Engineer: The site on this target, 3-hydroxyacyl-CoA dehydrogenase from Kocuria, mixes greasy helical side chains and stretches of strand with several arginines and glutamates. How does a 68-residue minibinder cover the nonpolar parts without stranding those charges away from water?

The target sequence is MSIAIPTPAPRTPAGGYAWRQDRSAAALTGRNESERVGAIARSIGQAAVEILAGTRPASQLARWTDPEVVERFTQRAAMLKLVQEQCPERRNLFEVHRAARIRRVRVCSPAPGCYEASLVVEESSRARAVALRIERVSRQWRVTHLEVG

The starting binder is SGDELAYFKEQFDRLANRVKNEPLSPFERSRIISQQLDILTEVYKRREQPAARELFKEQARQLHDLVQ

A model of the two together, with the target as the first chain:
Amino acid sequence: MSIAIPTPAPRTPAGGYAWRQDRSAAALTGRNESERVGAIARSIGQAAVEILAGTRPASQLARWTDPEVVERFTQRAAMLKLVQEQCPERRNLFEVHRAARIRRVRVCSPAPGCYEASLVVEESSRARAVALRIERVSRQWRVTHLEVG
Amino acid sequence: SGDELAYFKEQFDRLANRVKNEPLSPFERSRIISQQLDILTEVYKRREQPAARELFKEQARQLHDLVQ
């Protein structure tokens, strides 16, 4: 695990950052970076759905995900398992996620070095969203927010 | 204690009503469900009490309906 420096609060979308004044070079740089972040988002989103399906340990997110986010996601998965155990006659929550597949990734940059990604997750009979916030921290991309809707 | 479990029930039910009745964004919904899971965690820790086991069972079934 990298040094556990607390991530700052989510950054406000920036309307006035200087990078917008060099439109040509900034746009090309932003597109390539956005595509790389999109690939990261897809990989992390796939891992997240596999963790909820019980086929991947939550600790595998730790390389690129804030410890607080990993801990919260781990706690959620563990409690959902206990919830499922109370309802053995009902639809298995983990089987719903097990068939899940990332269909689409949309990425936007509200500020330099900060990306928000929305993933469409196809499950057996419905589509769901995964939302991520990915920020550059100490020259690495890290997930600072992760939700499955 | 019984007062503590009553508090957990009240908080969980309030959050459940919000999930059912309010137009929540996916982020807001997820945050509220996470709070309900925190309550479930606290109730589960007290599972040596029969009342806590019954409350957990009730809340777990309600949460199952909310998260699928």
């Amino acid at each position: 695990m990298s040094i556990a420096i607390p991530t700052p609060a989510p950054r406000t979308p920036a309307g006035g950052y200087a990078w917008r004044q060099d439109r040509s070079a900034a746009a090309l740089t932003g597109r390539n970076e956005s595509e790389r972040v999109g690939a990261i988002a897809r990989s992390i989103g796939q891992a997240a759905v596999e963790i909820l399906a019980g086929t991947r340990p939550a600790s595998q997110l730790a390389r690129w995900t804030d410890p607080e986010v990993v801990e919260r996601f781990t706690q959620r998965a563990a409690m959902l398992k206990l919830v499922q155990e109370q309802c053995p006659e009902r639809r298995n929550l983990f089987e719903v996620h097990r068939a899940a597949r990332i269909r689409r990734v949309r990425v936007c940059s509200p500020a330099p070095g900060c990306y928000e990604a929305s993933l469409v997750v196809e499950e057996s009979s419905r589509a769901r969203a995964v939302a991520l916030r990915i920020e550059r921290v100490s020259r690495q991309w890290r997930v600072t927010h992760l939700e499955v809707g | 204690s019984g007062d503590e479990l009553a508090y957990f029930k009240e908080q969980f039910d309030r959050l459940a009503n919000r999930v059912k009745n309010e137009p929540l964004s996916p982020f807001e919904r997820s945050r509220i469900i996470s709070q309900q899971l925190d309550i479930l965690t606290e109730v589960y820790k007290r599972r040596e009490q029969p009342a806590a086991r019954e409350l957990f069972k009730e809340q777990a079934r309600q949460l199952h309906d909310l998260v699928q």

Analyst: We can compare each variant with the working design, the best one so far. All structures and shifts in binding here are predictions, not measurements.

Engineer: The first trial is L37V/A60M. The binder's L37, on helix 2, lies against target R76 and M79, and A60, on helix 3, against target V83 and Q86. What happens?

Analyst: It ranks far worse, and no reliable placement emerges. Valine may fall short of its partners, or methionine may crowd a tight spot, but the pair doesn't separate these effects.

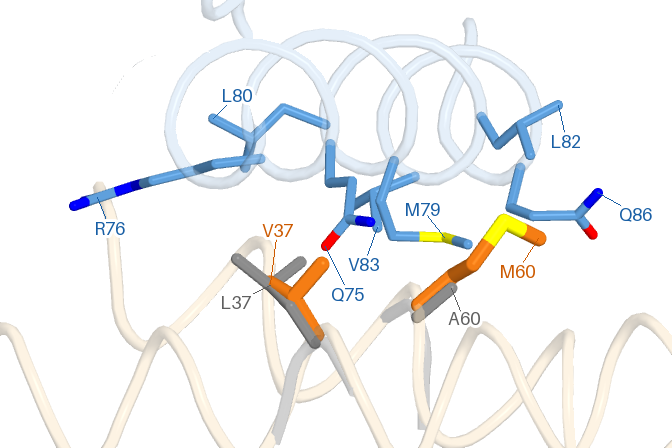
L37V/A60M laid onto the earlier pose near target R76, M79, V83 and Q86, with old side chains gray, new ones orange and target residues blue. Here and below, any dashes link polar atoms that lie close in one sampled model; some don't hold up in repeat predictions, and the text doesn't count them.

Engineer: What about D38N/F56A? D38, on helix 2, forms a salt bridge with target R72, while F56, on helix 3, touches target M79 and Q86.

Analyst: The pair is predicted to be very harmful, leaving the binder's position uncertain. A charge and a large ring vanish together, and either loss could matter.

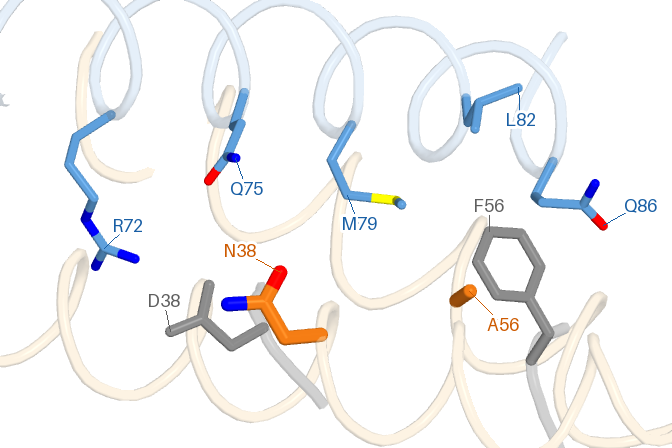
D38N/F56A laid onto the earlier pose near target R72, M79 and Q86.

Engineer: Next is A60L/R61M. A60 meets target V83 and Q86. R61 hydrogen-bonds with target Q86 and R90, touches C87 and pairs with E89, though it sits near R90's like charge.

Analyst: This ranks far worse, with no dependable pose. Methionine gives up the salt bridge, and leucine may be too bulky for alanine's place.

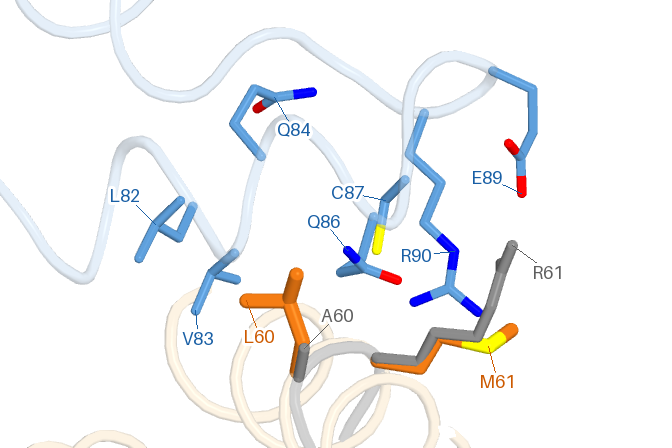
A60L/R61M laid onto the earlier pose near target V83, Q86, E89 and R90.

Engineer: And D38E, which lengthens the acid paired with target R72?

Analyst: It is predicted to be harmless, but brings no gain. E38 holds no lasting contact with the target, which suggests that the salt bridge contributes little.

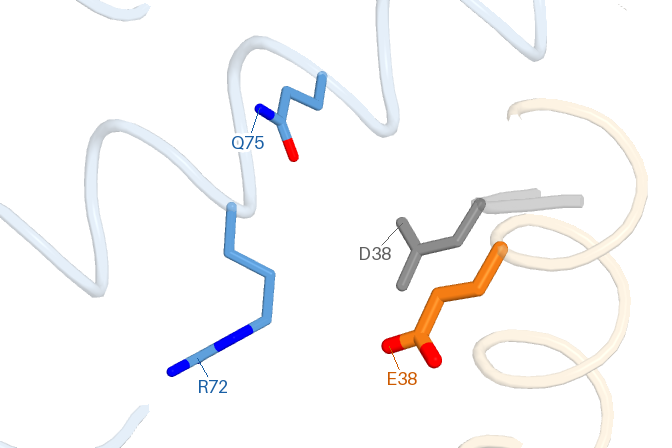
D38E beside target R72 and Q75.

Engineer: L40E puts an acid on helix 2, where leucine rests against target M79. How does it fare?

Analyst: Far worse in rank, and the binder cannot be placed with confidence. The likely cost is trading a greasy contact for a carboxylate that must shed water beside methionine.

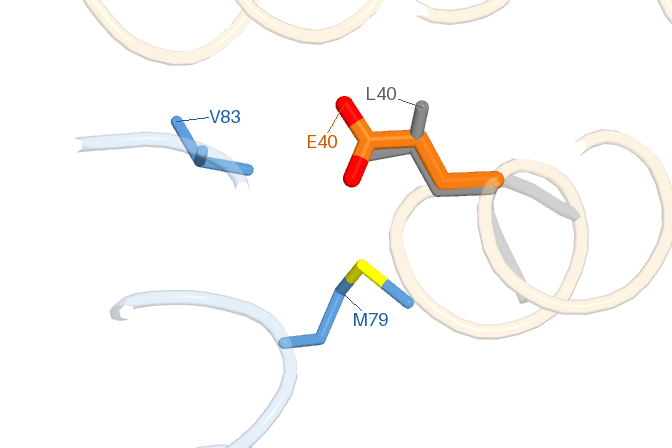
L40E laid onto the earlier pose near target M79 and V83.

Engineer: What of D38G, which removes the side chain that pairs with target R72?

Analyst: The ranking hardly moves. G38 has no stable partner, while binder F27 gains contact with target V130, binder S30 bonds to the target's V148 backbone, and binder R31 pairs with target E147. These may compensate, or the original bridge may simply be dispensable.

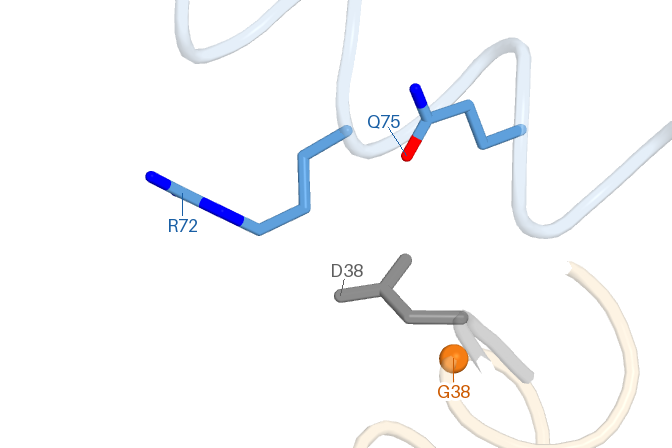
D38G beside target R72 and Q75.

Engineer: S30A takes a hydroxyl off helix 2, where serine only grazes target R76, E147 and V148.

Analyst: That is predicted to be harmless. Alanine just brushes target E147 and G149, so there seems little to lose in this design.

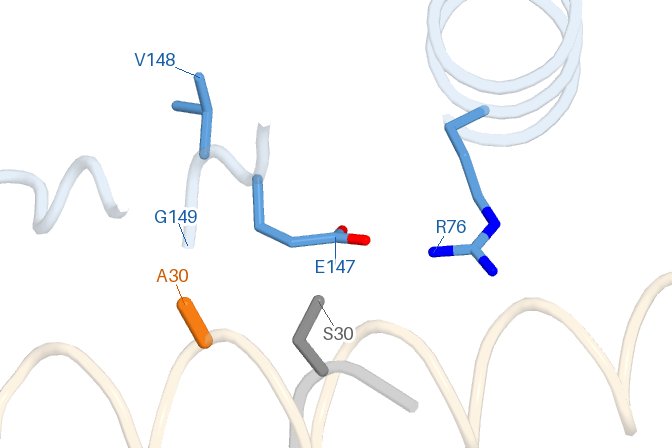
S30A among target R76, E147, V148 and G149.

Engineer: How about A60W, in place of the methyl group facing target V83 and Q86?

Analyst: It ranks far worse. The pose shifts, and W60 lies against target L80, V83, N92 and F94. Some contacts appear elsewhere, but binder L37 loses target M79, and binder F56 and R61 lose their contacts with target Q86. The ring probably cannot fit the original arrangement, consistent with both earlier pairs that enlarge A60.

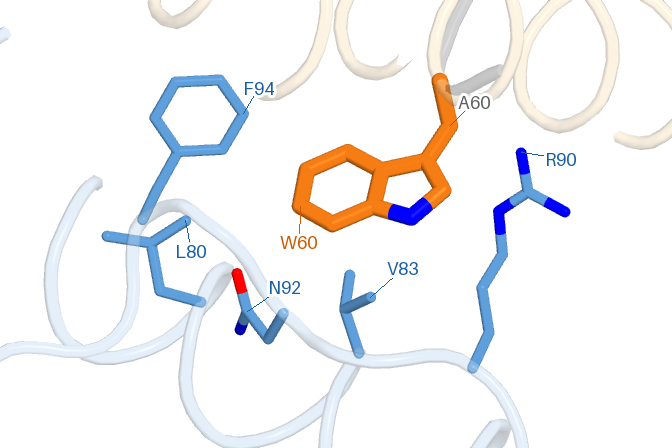
A60W near target L80, V83, N92 and F94, with the old binder laid onto the new pose.

Engineer: R61D reverses the charge that sits by target E89 and R90. What follows?

Analyst: It ranks about level. D61 gives up target Q86, C87 and E89 but forms a salt bridge with R90, and binder T41 picks up target M79. With both charges on offer, this target loop can apparently accommodate either sign.

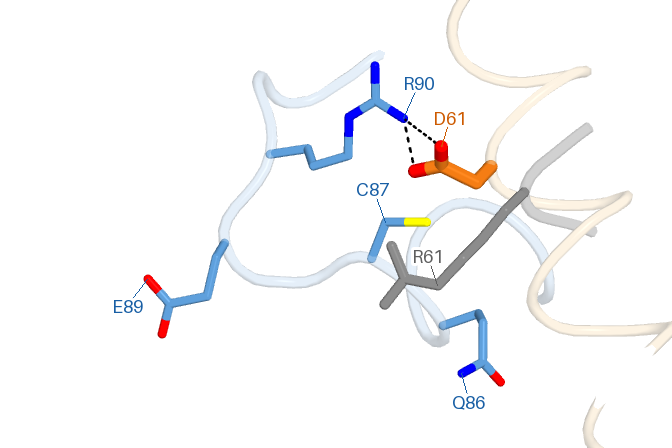
R61D beside target Q86, C87, E89 and R90.

Engineer: Then D38Y/F56A, replacing the acid that meets target R72 and the ring that meets target M79 and Q86?

Analyst: This is predicted to be very harmful, and yields no trustworthy pose. Since position 38 tolerates glutamate and glycine, and both pairs containing F56A fall sharply, losing phenylalanine is the likelier cause, though it is never tested alone.

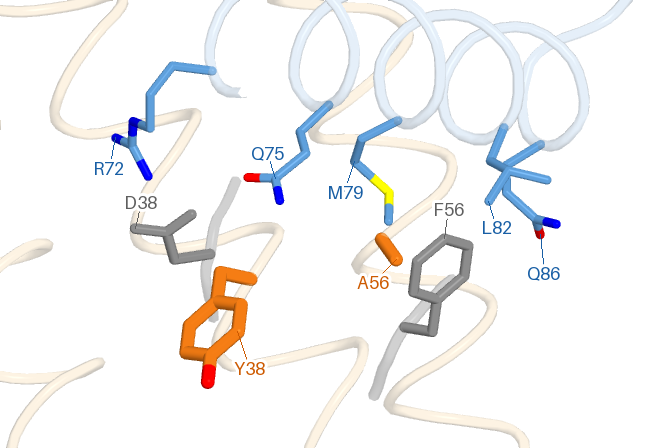
D38Y/F56A laid onto the earlier pose near target R72, M79 and Q86.

Engineer: K57L swaps a helix 3 lysine that only skims target Q86.

Analyst: The rank is essentially unchanged. Leucine settles against Q86, but covering a polar side chain probably earns little. The starting binder remains the working design.

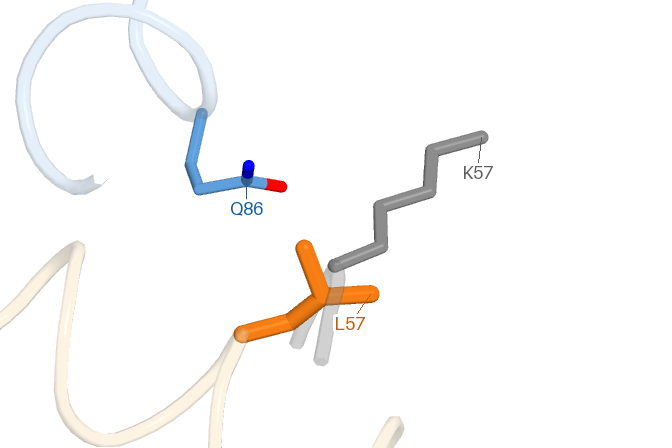
K57L beside target Q86.

Engineer: What about E58S/V67L, both on helix 3? E58 has no regular contact with the target, and V67 touches target L93.

Analyst: It ranks far better and becomes the working design. L67 keeps L93 and adds a backbone hydrogen bond with target R126, while S58 stays out of contact. On helix 2, binder S30 bonds to the target's A129 backbone, I33 meets target G149, and S34 gains a backbone hydrogen bond with target R76, although F27 loses target A131 and L37 loses target M79. Leucine's longer reach plausibly helps seat the binder, but neither change is isolated.

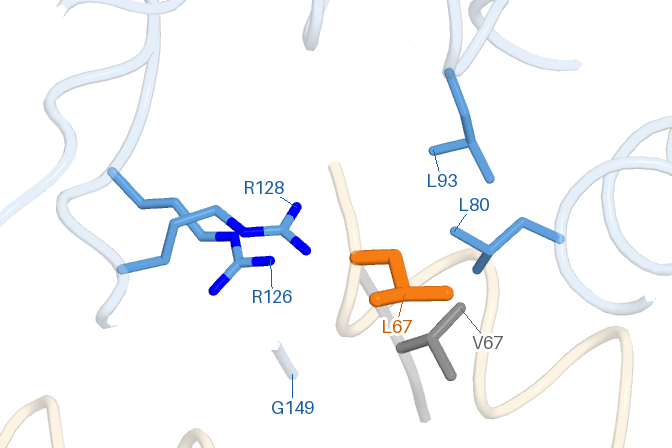
V67L among target L80, L93 and R126.

Engineer: On that background, S34T adds a methyl to a helix 2 serine that hydrogen-bonds with target R76 and E147.

Analyst: That is predicted to be harmful. T34 keeps E147 but loses the bonds to R76. Binder I33 also leaves target G149, despite new contacts from binder F27 to target A131 and from binder S30 to the G149 backbone. The branch may prevent the geometry that lets serine serve both partners.

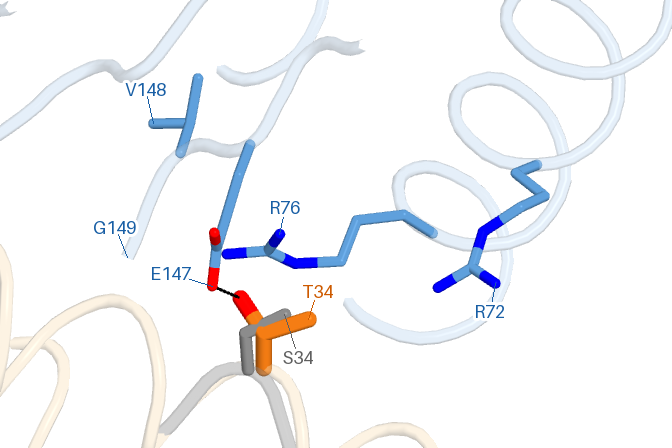
S34T near target R76, E147 and G149.

Engineer: And S30A/R31L on helix 2? S30 now bonds to the target's A129 backbone, and R31 pairs with target E147.

Analyst: The variant ranks worse. A30 rests on target G149 and L31 on E147, while binder S34 gains a bond to target R72 and binder I33 loses G149. Simple packing seems a poor substitute for these polar interactions. The earlier neutral S30A doesn't settle the blame, because serine lacks the A129 bond in the starting design.

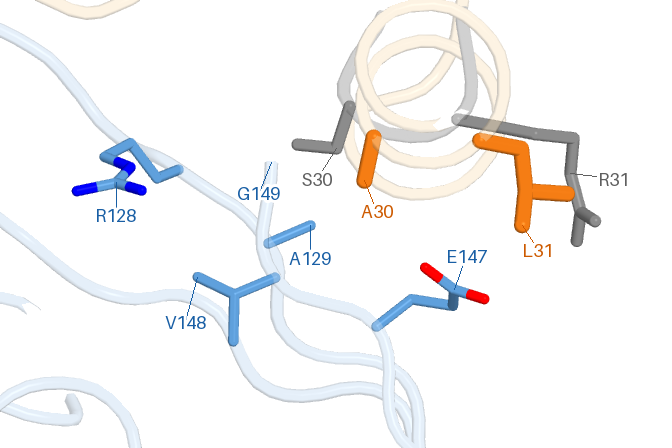
S30A/R31L near target A129, E147 and G149.

Engineer: P26I changes a helix 2 proline that makes only glancing contact with target A127 and A129.

Analyst: It is predicted to be helpful and joins the working design. I26 lies along target A127, R128 and A129, so the larger nonpolar side chain probably covers strand surface that proline hardly reaches.

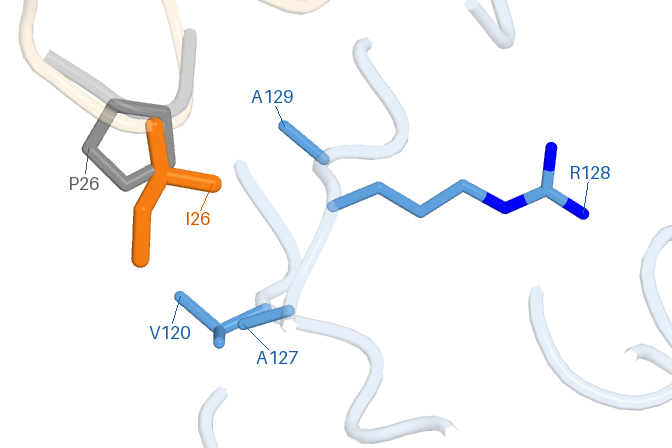
P26I beside target V120, A127, R128 and A129.

Engineer: What does I26F/R61V do? I26 has those strand contacts, and R61 engages target Q86, C87, E89 and R90.

Analyst: It ranks far worse. F26 keeps the strand contacts and adds target V120, but V61 retains only target C87. Binder I33 loses target G149, and binder L67 loses a contact with target L80. Valine lacks a polar group and suits helices poorly, while the ring may nudge the binder out of place, so either could be responsible.

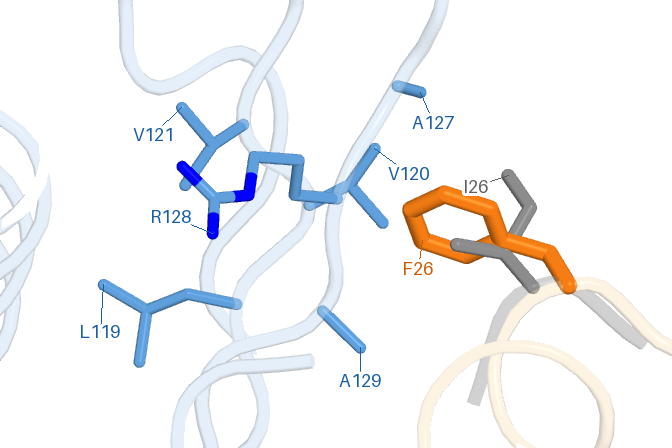
I26F beside target V120, A127, R128 and A129.

Engineer: And R61K, which keeps a positive charge facing target Q86, C87, E89 and R90?

Analyst: It is predicted to be harmless, with no gain to carry forward. K61 keeps C87 and the backbone hydrogen bond with R90, but loses Q86 and E89. As with R61D, the E89 salt bridge appears optional.

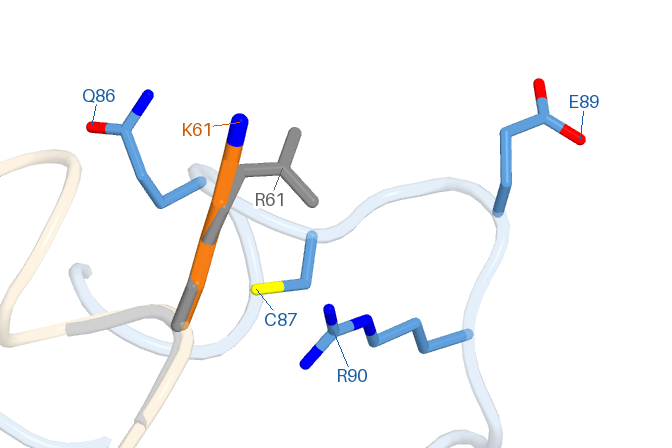
R61K beside target Q86, C87, E89 and R90.

Engineer: Which design is best overall?

Analyst: The one carrying P26I/E58S/V67L, which ranks far better than the start and has a confidently predicted interface.

Its sequence is SGDELAYFKEQFDRLANRVKNEPLSIFERSRIISQQLDILTEVYKRREQPAARELFKSQARQLHDLLQ

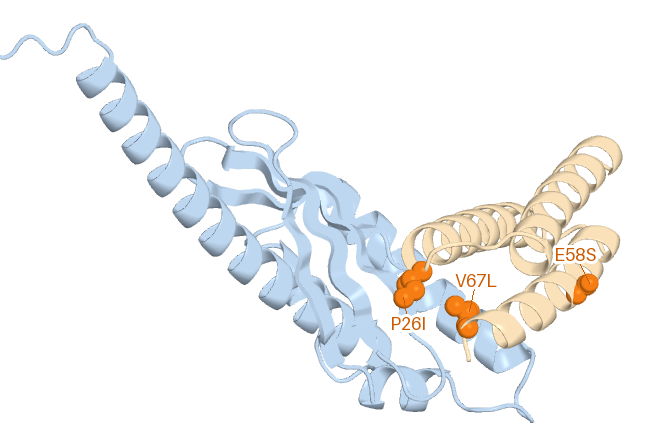
The whole final complex, with the target pale blue, the binder pale orange and the side chains of P26I/E58S/V67L as orange spheres.

Engineer: So what does this target want from a binder?

Analyst: The predictions favor nonpolar cover for target M79, L80, V83 and L93, with leucine at binder position 40, probably phenylalanine at 56 and leucine at 67, and a small alanine at 60. They also favor isoleucine at 26 against the target's strand. Between these patches they prefer serine at 34, linking target R76 and E147, and the polar pair S30 and R31. Binder F27, Y44, H64 and D65 also sit in the modelled interface, but no trial tests them.

Binder positions 38 and 57 are more forgiving, and 61 accepts arginine, lysine or aspartate, so a salt bridge in a model need not be an important one. The predictions argue against bulk at 60, an acid at 40 and a branched threonine at 34, and, less directly, against removing the ring at 56.